The target is a HAD hydrolase-like protein from Clostridiaceae.

Target sequence: MIKGVIFDLDGVLVSTDELHYEAWKRLAEELGIDNFTKEDNEKQRGVSRMESLEVVLQKGNKEYSQEEKVVLADRKNSYYVEMLQKLDSSALLNGAVETLKMLREKGYKTAVGSASKNAPLIIEKTGLSPLIDKISCGLDITKSKPDPEVL

Starting minibinder sequence: GIRMRIIIIRPKGSDDAIVIIAGFEGQSPESVRRALEAARRAVRKYPELEYEVLDLTPEELRKLQ

All structures and changes in binding described here are computed predictions, not laboratory measurements.

The S31A/K63R variant's predicted affinity seems about the same as that of the starting design, which remains the running best. Ser31, in the binder's first helix, only grazes the target's Asp8 to Val12 loop, and alanine does much the same. Neither lysine nor arginine at binder position 63, in the second helix, holds a lasting contact.

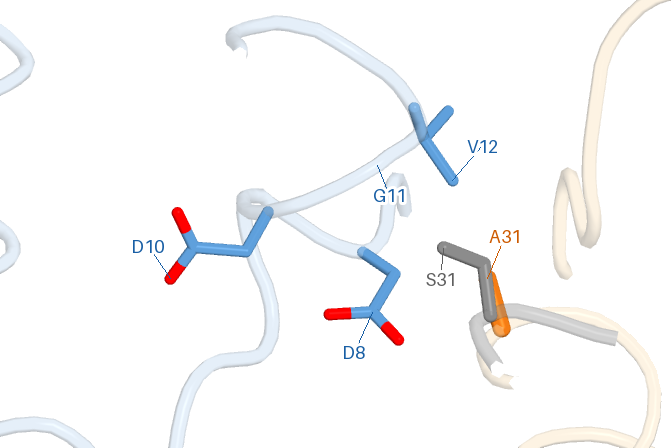
S31A beside target Asp8, Asp10, Gly11 and Val12, with the old side chain gray, the new one orange and target residues blue. Here and below, any dashes link polar atoms that lie close in one sampled model; only those that persist from model to model count as bonds in the text.

Checked in silico, Y46H/Q65N looks like a wash and is not kept. Histidine rests against target Thr142 as the binder's loop Tyr46 did. At the binder's C-terminus, the shorter Asn65 keeps the hydrogen bond to target Ile2's backbone but gives up packing on Ile2 and contact with Tyr108.

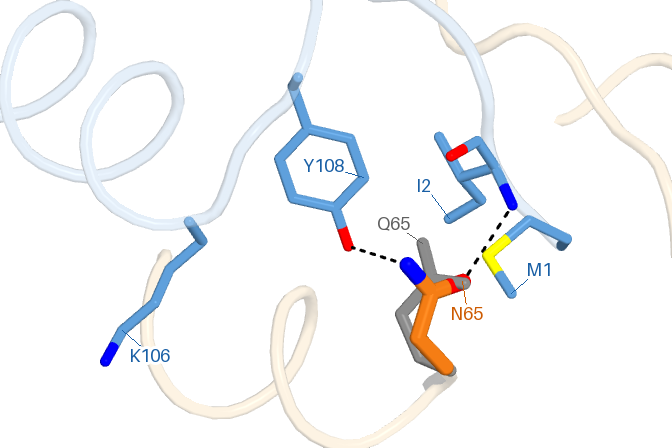
Q65N with target Met1, Ile2, Lys106 and Tyr108.

When S31H/K45L is applied, binding is expected to weaken. Binder Lys45, in the first helix, had packed against target Thr142 and hydrogen-bonded to its backbone, a bond leucine's side chain cannot make. Histidine may also crowd the target loop beside binder position 31. The variant has no reliable bound structure, and either change could be responsible.

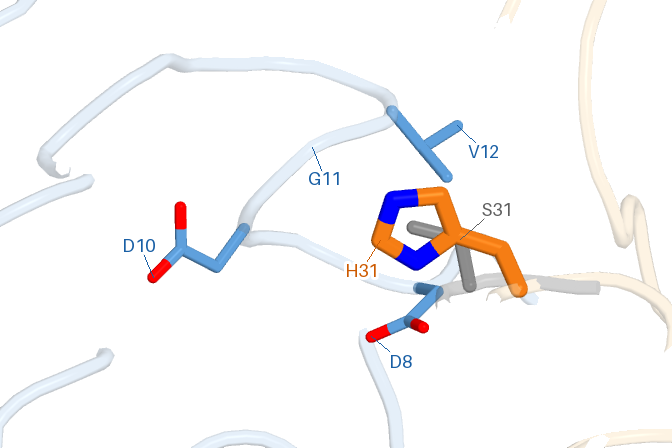
S31H with target Asp8, Asp10, Gly11 and Val12.

With F24H/S31H in place, the target is predicted to be engaged worse than by the running best, and the binder's placement is uncertain. Phe24, on the binder's second strand, had covered target Val12, Gly95, Ala96 and Thr99. A more polar ring may suit that largely nonpolar patch poorly, but S31H, shared with the previous variant, is also suspect.

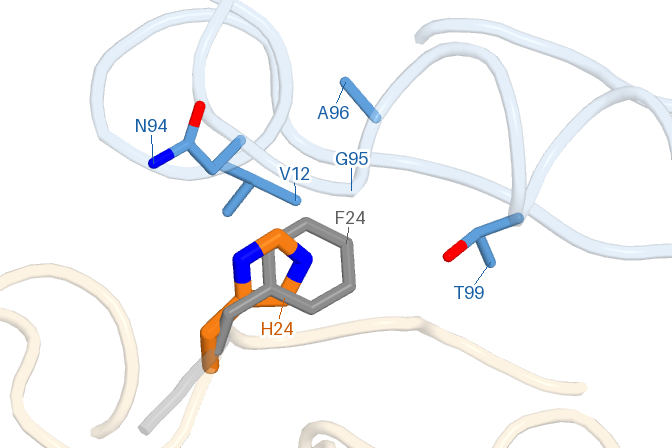
F24H with target Val12, Asn94, Gly95, Ala96 and Thr99.

The D16I/I21L variant's computed affinity appears far lower than that of the running best, with no dependable docking. D16I removes the charge behind a binder loop's salt bridge to target Lys3. I21L alters a second-strand residue that lay against target Val5 and Phe7 and paired with Ile6's backbone. Leucine favors strands less than isoleucine does, but the two changes cannot be judged separately.

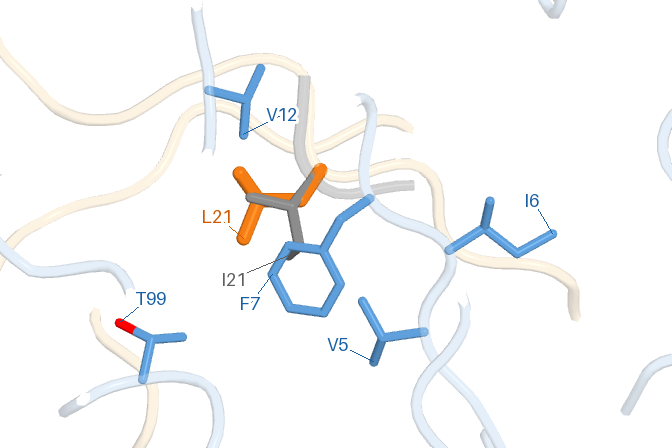
I21L with target Val5, Ile6, Phe7, Val12 and Thr99.

In silico, D16M/V19E looks like a large downgrade, again without a trustworthy complex. Binder Val19 had packed against target Ile2 and made strand-pairing hydrogen bonds with Gly4 and Ile6. Glutamate plausibly puts a charge into this hydrophobic seam, although the loss of binder Asp16 could matter too.

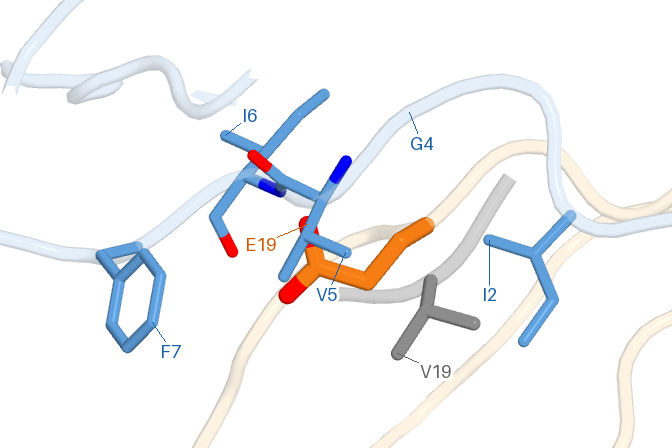
V19E, laid onto the earlier design's pose, with target Ile2, Gly4, Val5, Ile6 and Phe7.

When Q65N is applied alone, modelled binding persists about unchanged. Binder Asn65 holds target Ile2's backbone and lies against Met1 and Ile2, leaving Tyr108. Binder Asp16 trades its salt bridge with target Lys3 for a hydrogen bond to Met1's backbone, suggesting that this bridge is dispensable.

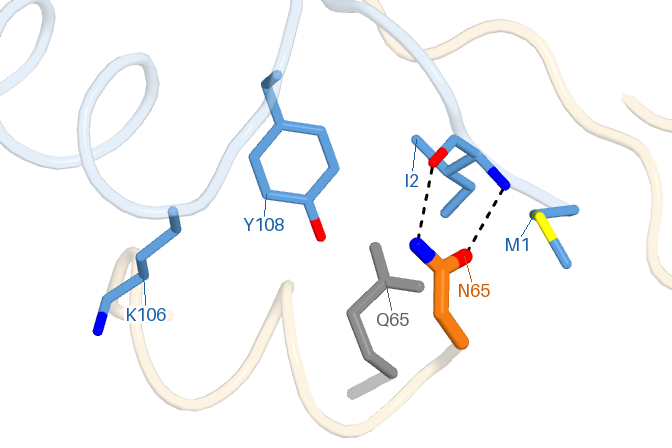
Q65N with target Met1, Ile2, Lys106 and Tyr108.

With only S31A in place, the target is predicted to be engaged about as well as by the running best, still the starting design. Alanine brushes the same target loop residues as serine, so the hydroxyl seems to add little.

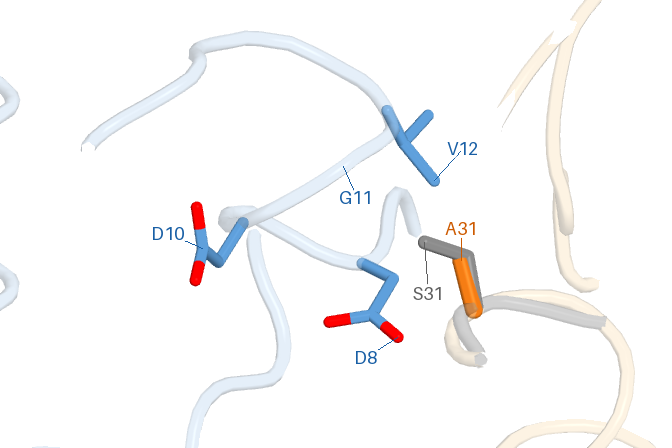
S31A with target Asp8, Asp10, Gly11 and Val12.

The E25N/Q65N variant's predicted affinity seems higher, and it becomes the running best. Binder Asn65 bonds to target Ile2's backbone and packs against Met1, Ile2 and Tyr108, while the binder's own Ile2 gains contact with target Glu98. Since Q65N alone is neutral, E25N probably contributes, by itself or in combination. Binder loop position 25 has no stable target contact before or after, so its contacts do not explain the gain.

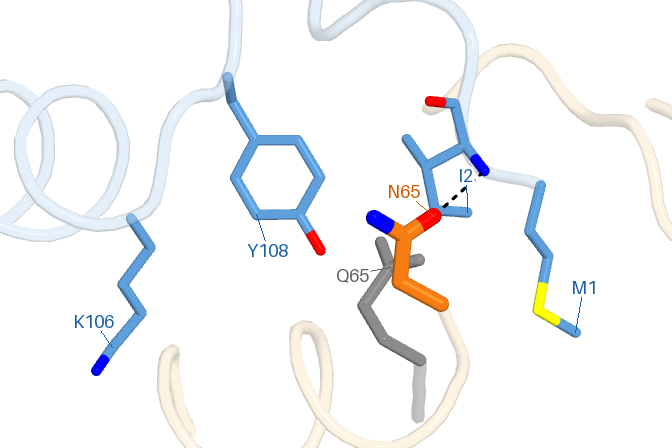
Q65N with target Met1, Ile2, Lys106 and Tyr108.

Checked in silico on this new background, A17Y looks like a downgrade. This binder loop position keeps its backbone hydrogen bonds to target Met1 and Lys3, and tyrosine adds packing against Ile2. Farther along, binder Ile21 loses a backbone bond that the running best makes with target Asp8. The bulky ring may disturb how the strands meet.

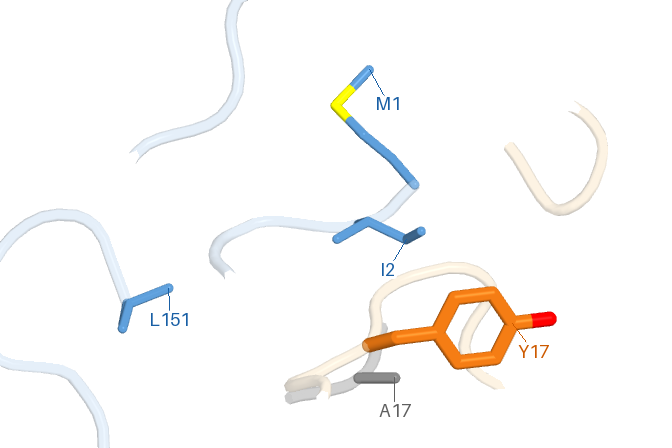
A17Y with target Met1, Ile2 and Leu151.

When F24Y is applied, binding is expected to hold steady, and the change is not kept. Binder Tyr24 hydrogen-bonds to the backbones of target Val12 and Ala96 and still covers them and Gly95, but loses phenylalanine's packing against Phe7 and Thr99. The polar gains may offset the lost packing.

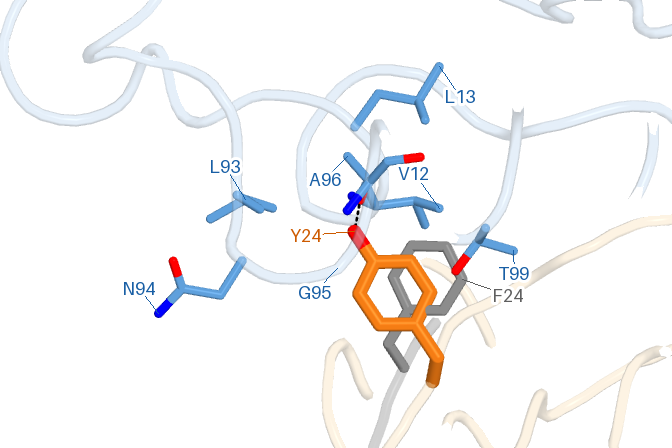
F24Y with target Val12, Leu13, Leu93, Asn94, Gly95, Ala96 and Thr99.

With L61V in place, modelled engagement is worse than with the running best. Leu61, in the binder's second helix, had packed against target Ile2, with its backbone bonded to Tyr108. Valine only skims target Ile2 and Leu103. It is probably too short for this hydrophobic spot, and its branching also suits a helix less well.

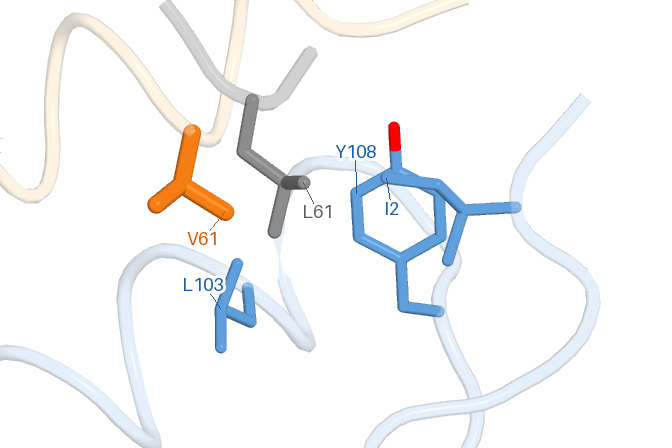
L61V with target Ile2, Leu103 and Tyr108.

The I21W variant's computed affinity appears far lower, and no convincing bound arrangement emerges. Binder Ile21 had fitted against target Val5 and Phe7 while its backbone paired with Ile6 and Asp8. Tryptophan is hydrophobic too, so size and shape are the likely problem: its ring may prevent the strands from closing together.

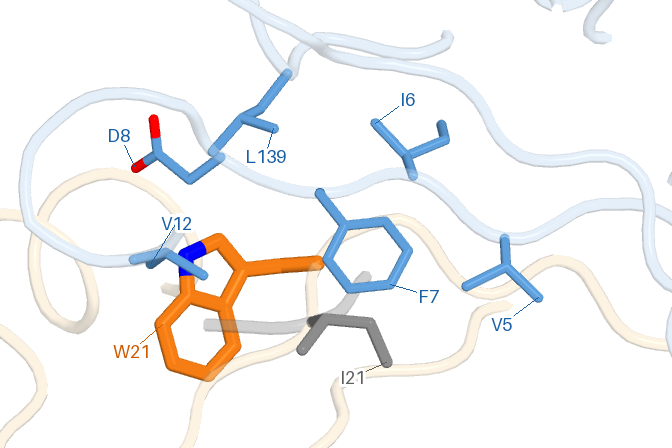
I21W, laid onto the earlier design's pose, with target Val5, Ile6, Phe7, Asp8, Val12 and Leu139.

In silico, A17Y/K63N looks like a downgrade. Binder Tyr17 retains its backbone bonds and lies against target Met1 and Ile2, while the bond from binder Ile21 to target Asp8 again disappears. Binder position 63 still has no steady partner, so the tyrosine, unfavorable on its own, is the likelier cause.

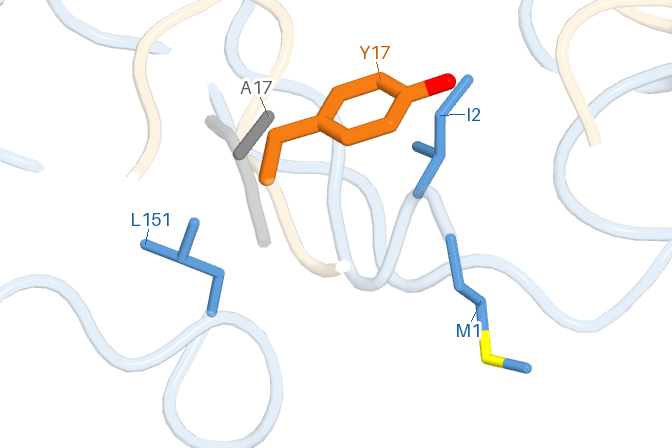
A17Y with target Met1, Ile2 and Leu151.

When A17L is applied, predicted binding stays about level, and alanine is retained. Leucine preserves the backbone bonds to target Met1 and Lys3 and adds packing against Ile2, while binder Phe24 loses contact with target Gly95 and Ala96. Position 17 seems to tolerate leucine better than tyrosine, without profiting from either.

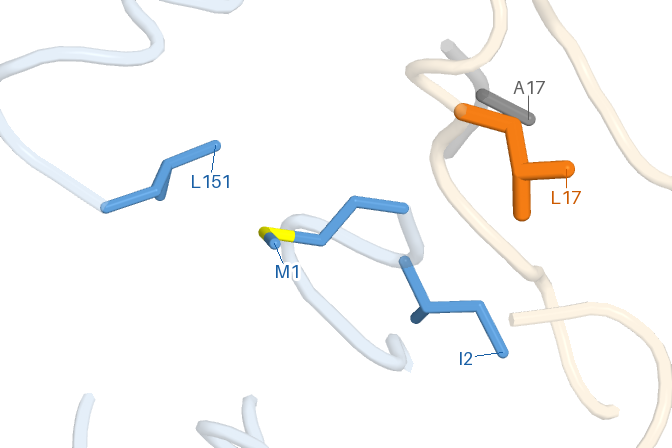
A17L with target Met1, Ile2 and Leu151.

With R34M in place, the target is predicted to be engaged about as well as by the running best, which stands. Arg34, in the binder's first helix, had formed a salt bridge with target Asp8 and bonded to Asp10's backbone; methionine makes no lasting contact. Those polar links may be worth little, or new packing elsewhere, such as binder Met4 against target Leu103, may compensate.

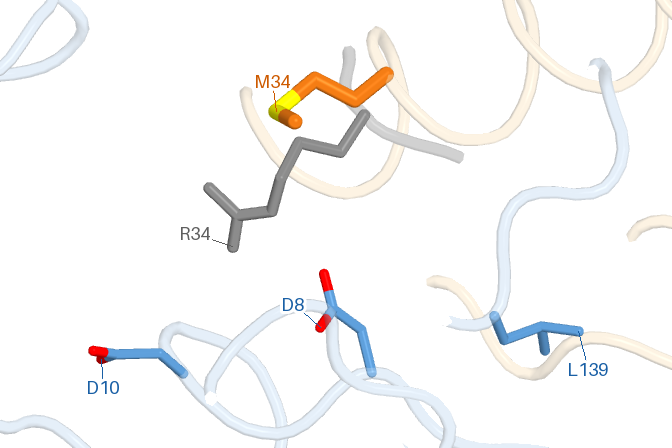
R34M with target Asp8, Asp10 and Leu139.

The P58L variant's predicted affinity is far higher, and it becomes the running best. Pro58, in the binder's second helix, had touched target Met102. Leucine lies against target Glu98 and Thr99 instead, and binder Leu61 gains packing against target Met102 and Leu103. A larger, helix-friendly side chain plausibly seats the two helices together better. Binder Ile21's bond to target Asp8 is lost here too, so that loss alone is unlikely to explain the A17Y results.

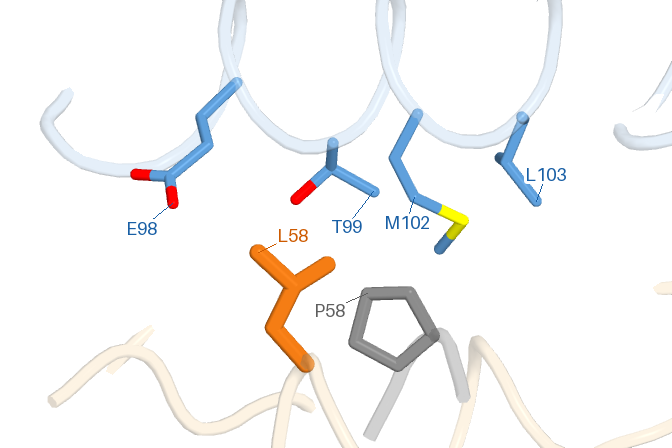
P58L with target Glu98, Thr99, Met102 and Leu103.

Checked in silico, K45E looks like a wash and is not kept. Binder Lys45 had rested against target Thr142. Glutamate hydrogen-bonds to that threonine but brings a negative charge near target Asp140, and the two effects may cancel.

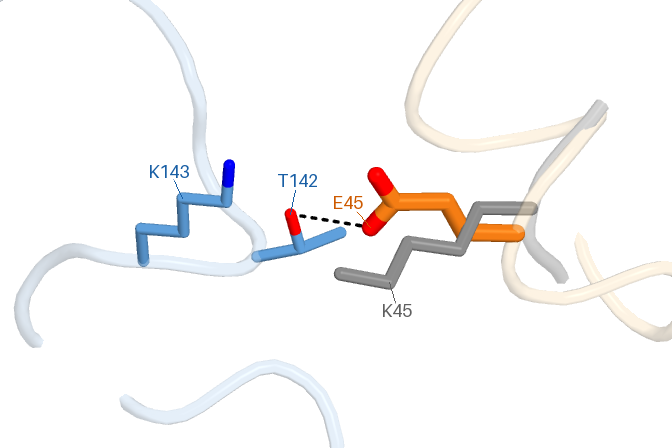
K45E with target Thr142 and Lys143.

The best design overall carries E25N/P58L/Q65N and is predicted to bind far better than the start, with a confidently modelled interface.

Final sequence: GIRMRIIIIRPKGSDDAIVIIAGFNGQSPESVRRALEAARRAVRKYPELEYEVLDLTLEELRKLN

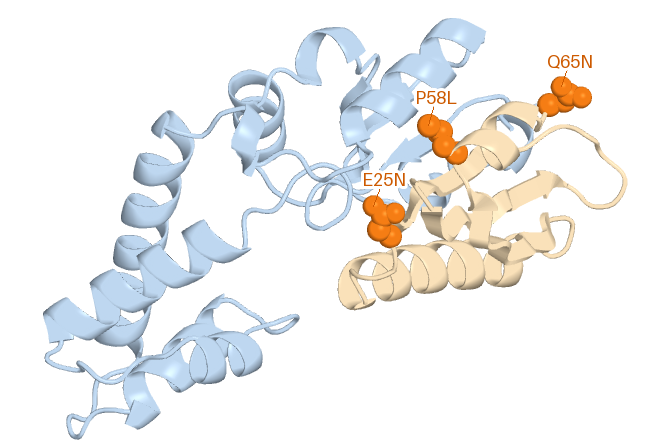
The whole final complex, with the target pale blue, the binder pale orange and side chains that differ from the start as orange spheres.

The predictions favor a binder whose residues 15 to 21 pair backbone to backbone with the target's Met1 to Ile6, with moderately sized hydrophobic side chains along the seam. Binder Val19 and Ile21 meet target Ile2, Val5 and Phe7, while binder Ile18 and Ile20 meet target Ile6, Leu151 and Leu139. Phenylalanine or tyrosine at binder position 24 covers target Val12, Gly95 and Ala96. Leucines at binder positions 58 and 61 are favored against the target helix from Glu98 to Leu103, with Leu58 giving the largest gain. Asparagines at binder positions 25 and 65 are favored as a pair.

On the binder, the predictions argue against tryptophan at 21, tyrosine at 17 and valine at 61. Glutamate at 19, leucine at 21 or 45, histidine at 24 or 31, and hydrophobic replacements for Asp16 are suspect, though seen only in paired changes. The binder's charged Arg34 and Lys45 each accept a very different residue at little predicted cost, so strand pairing and well-fitted hydrophobic packing appear to be the features most worth preserving.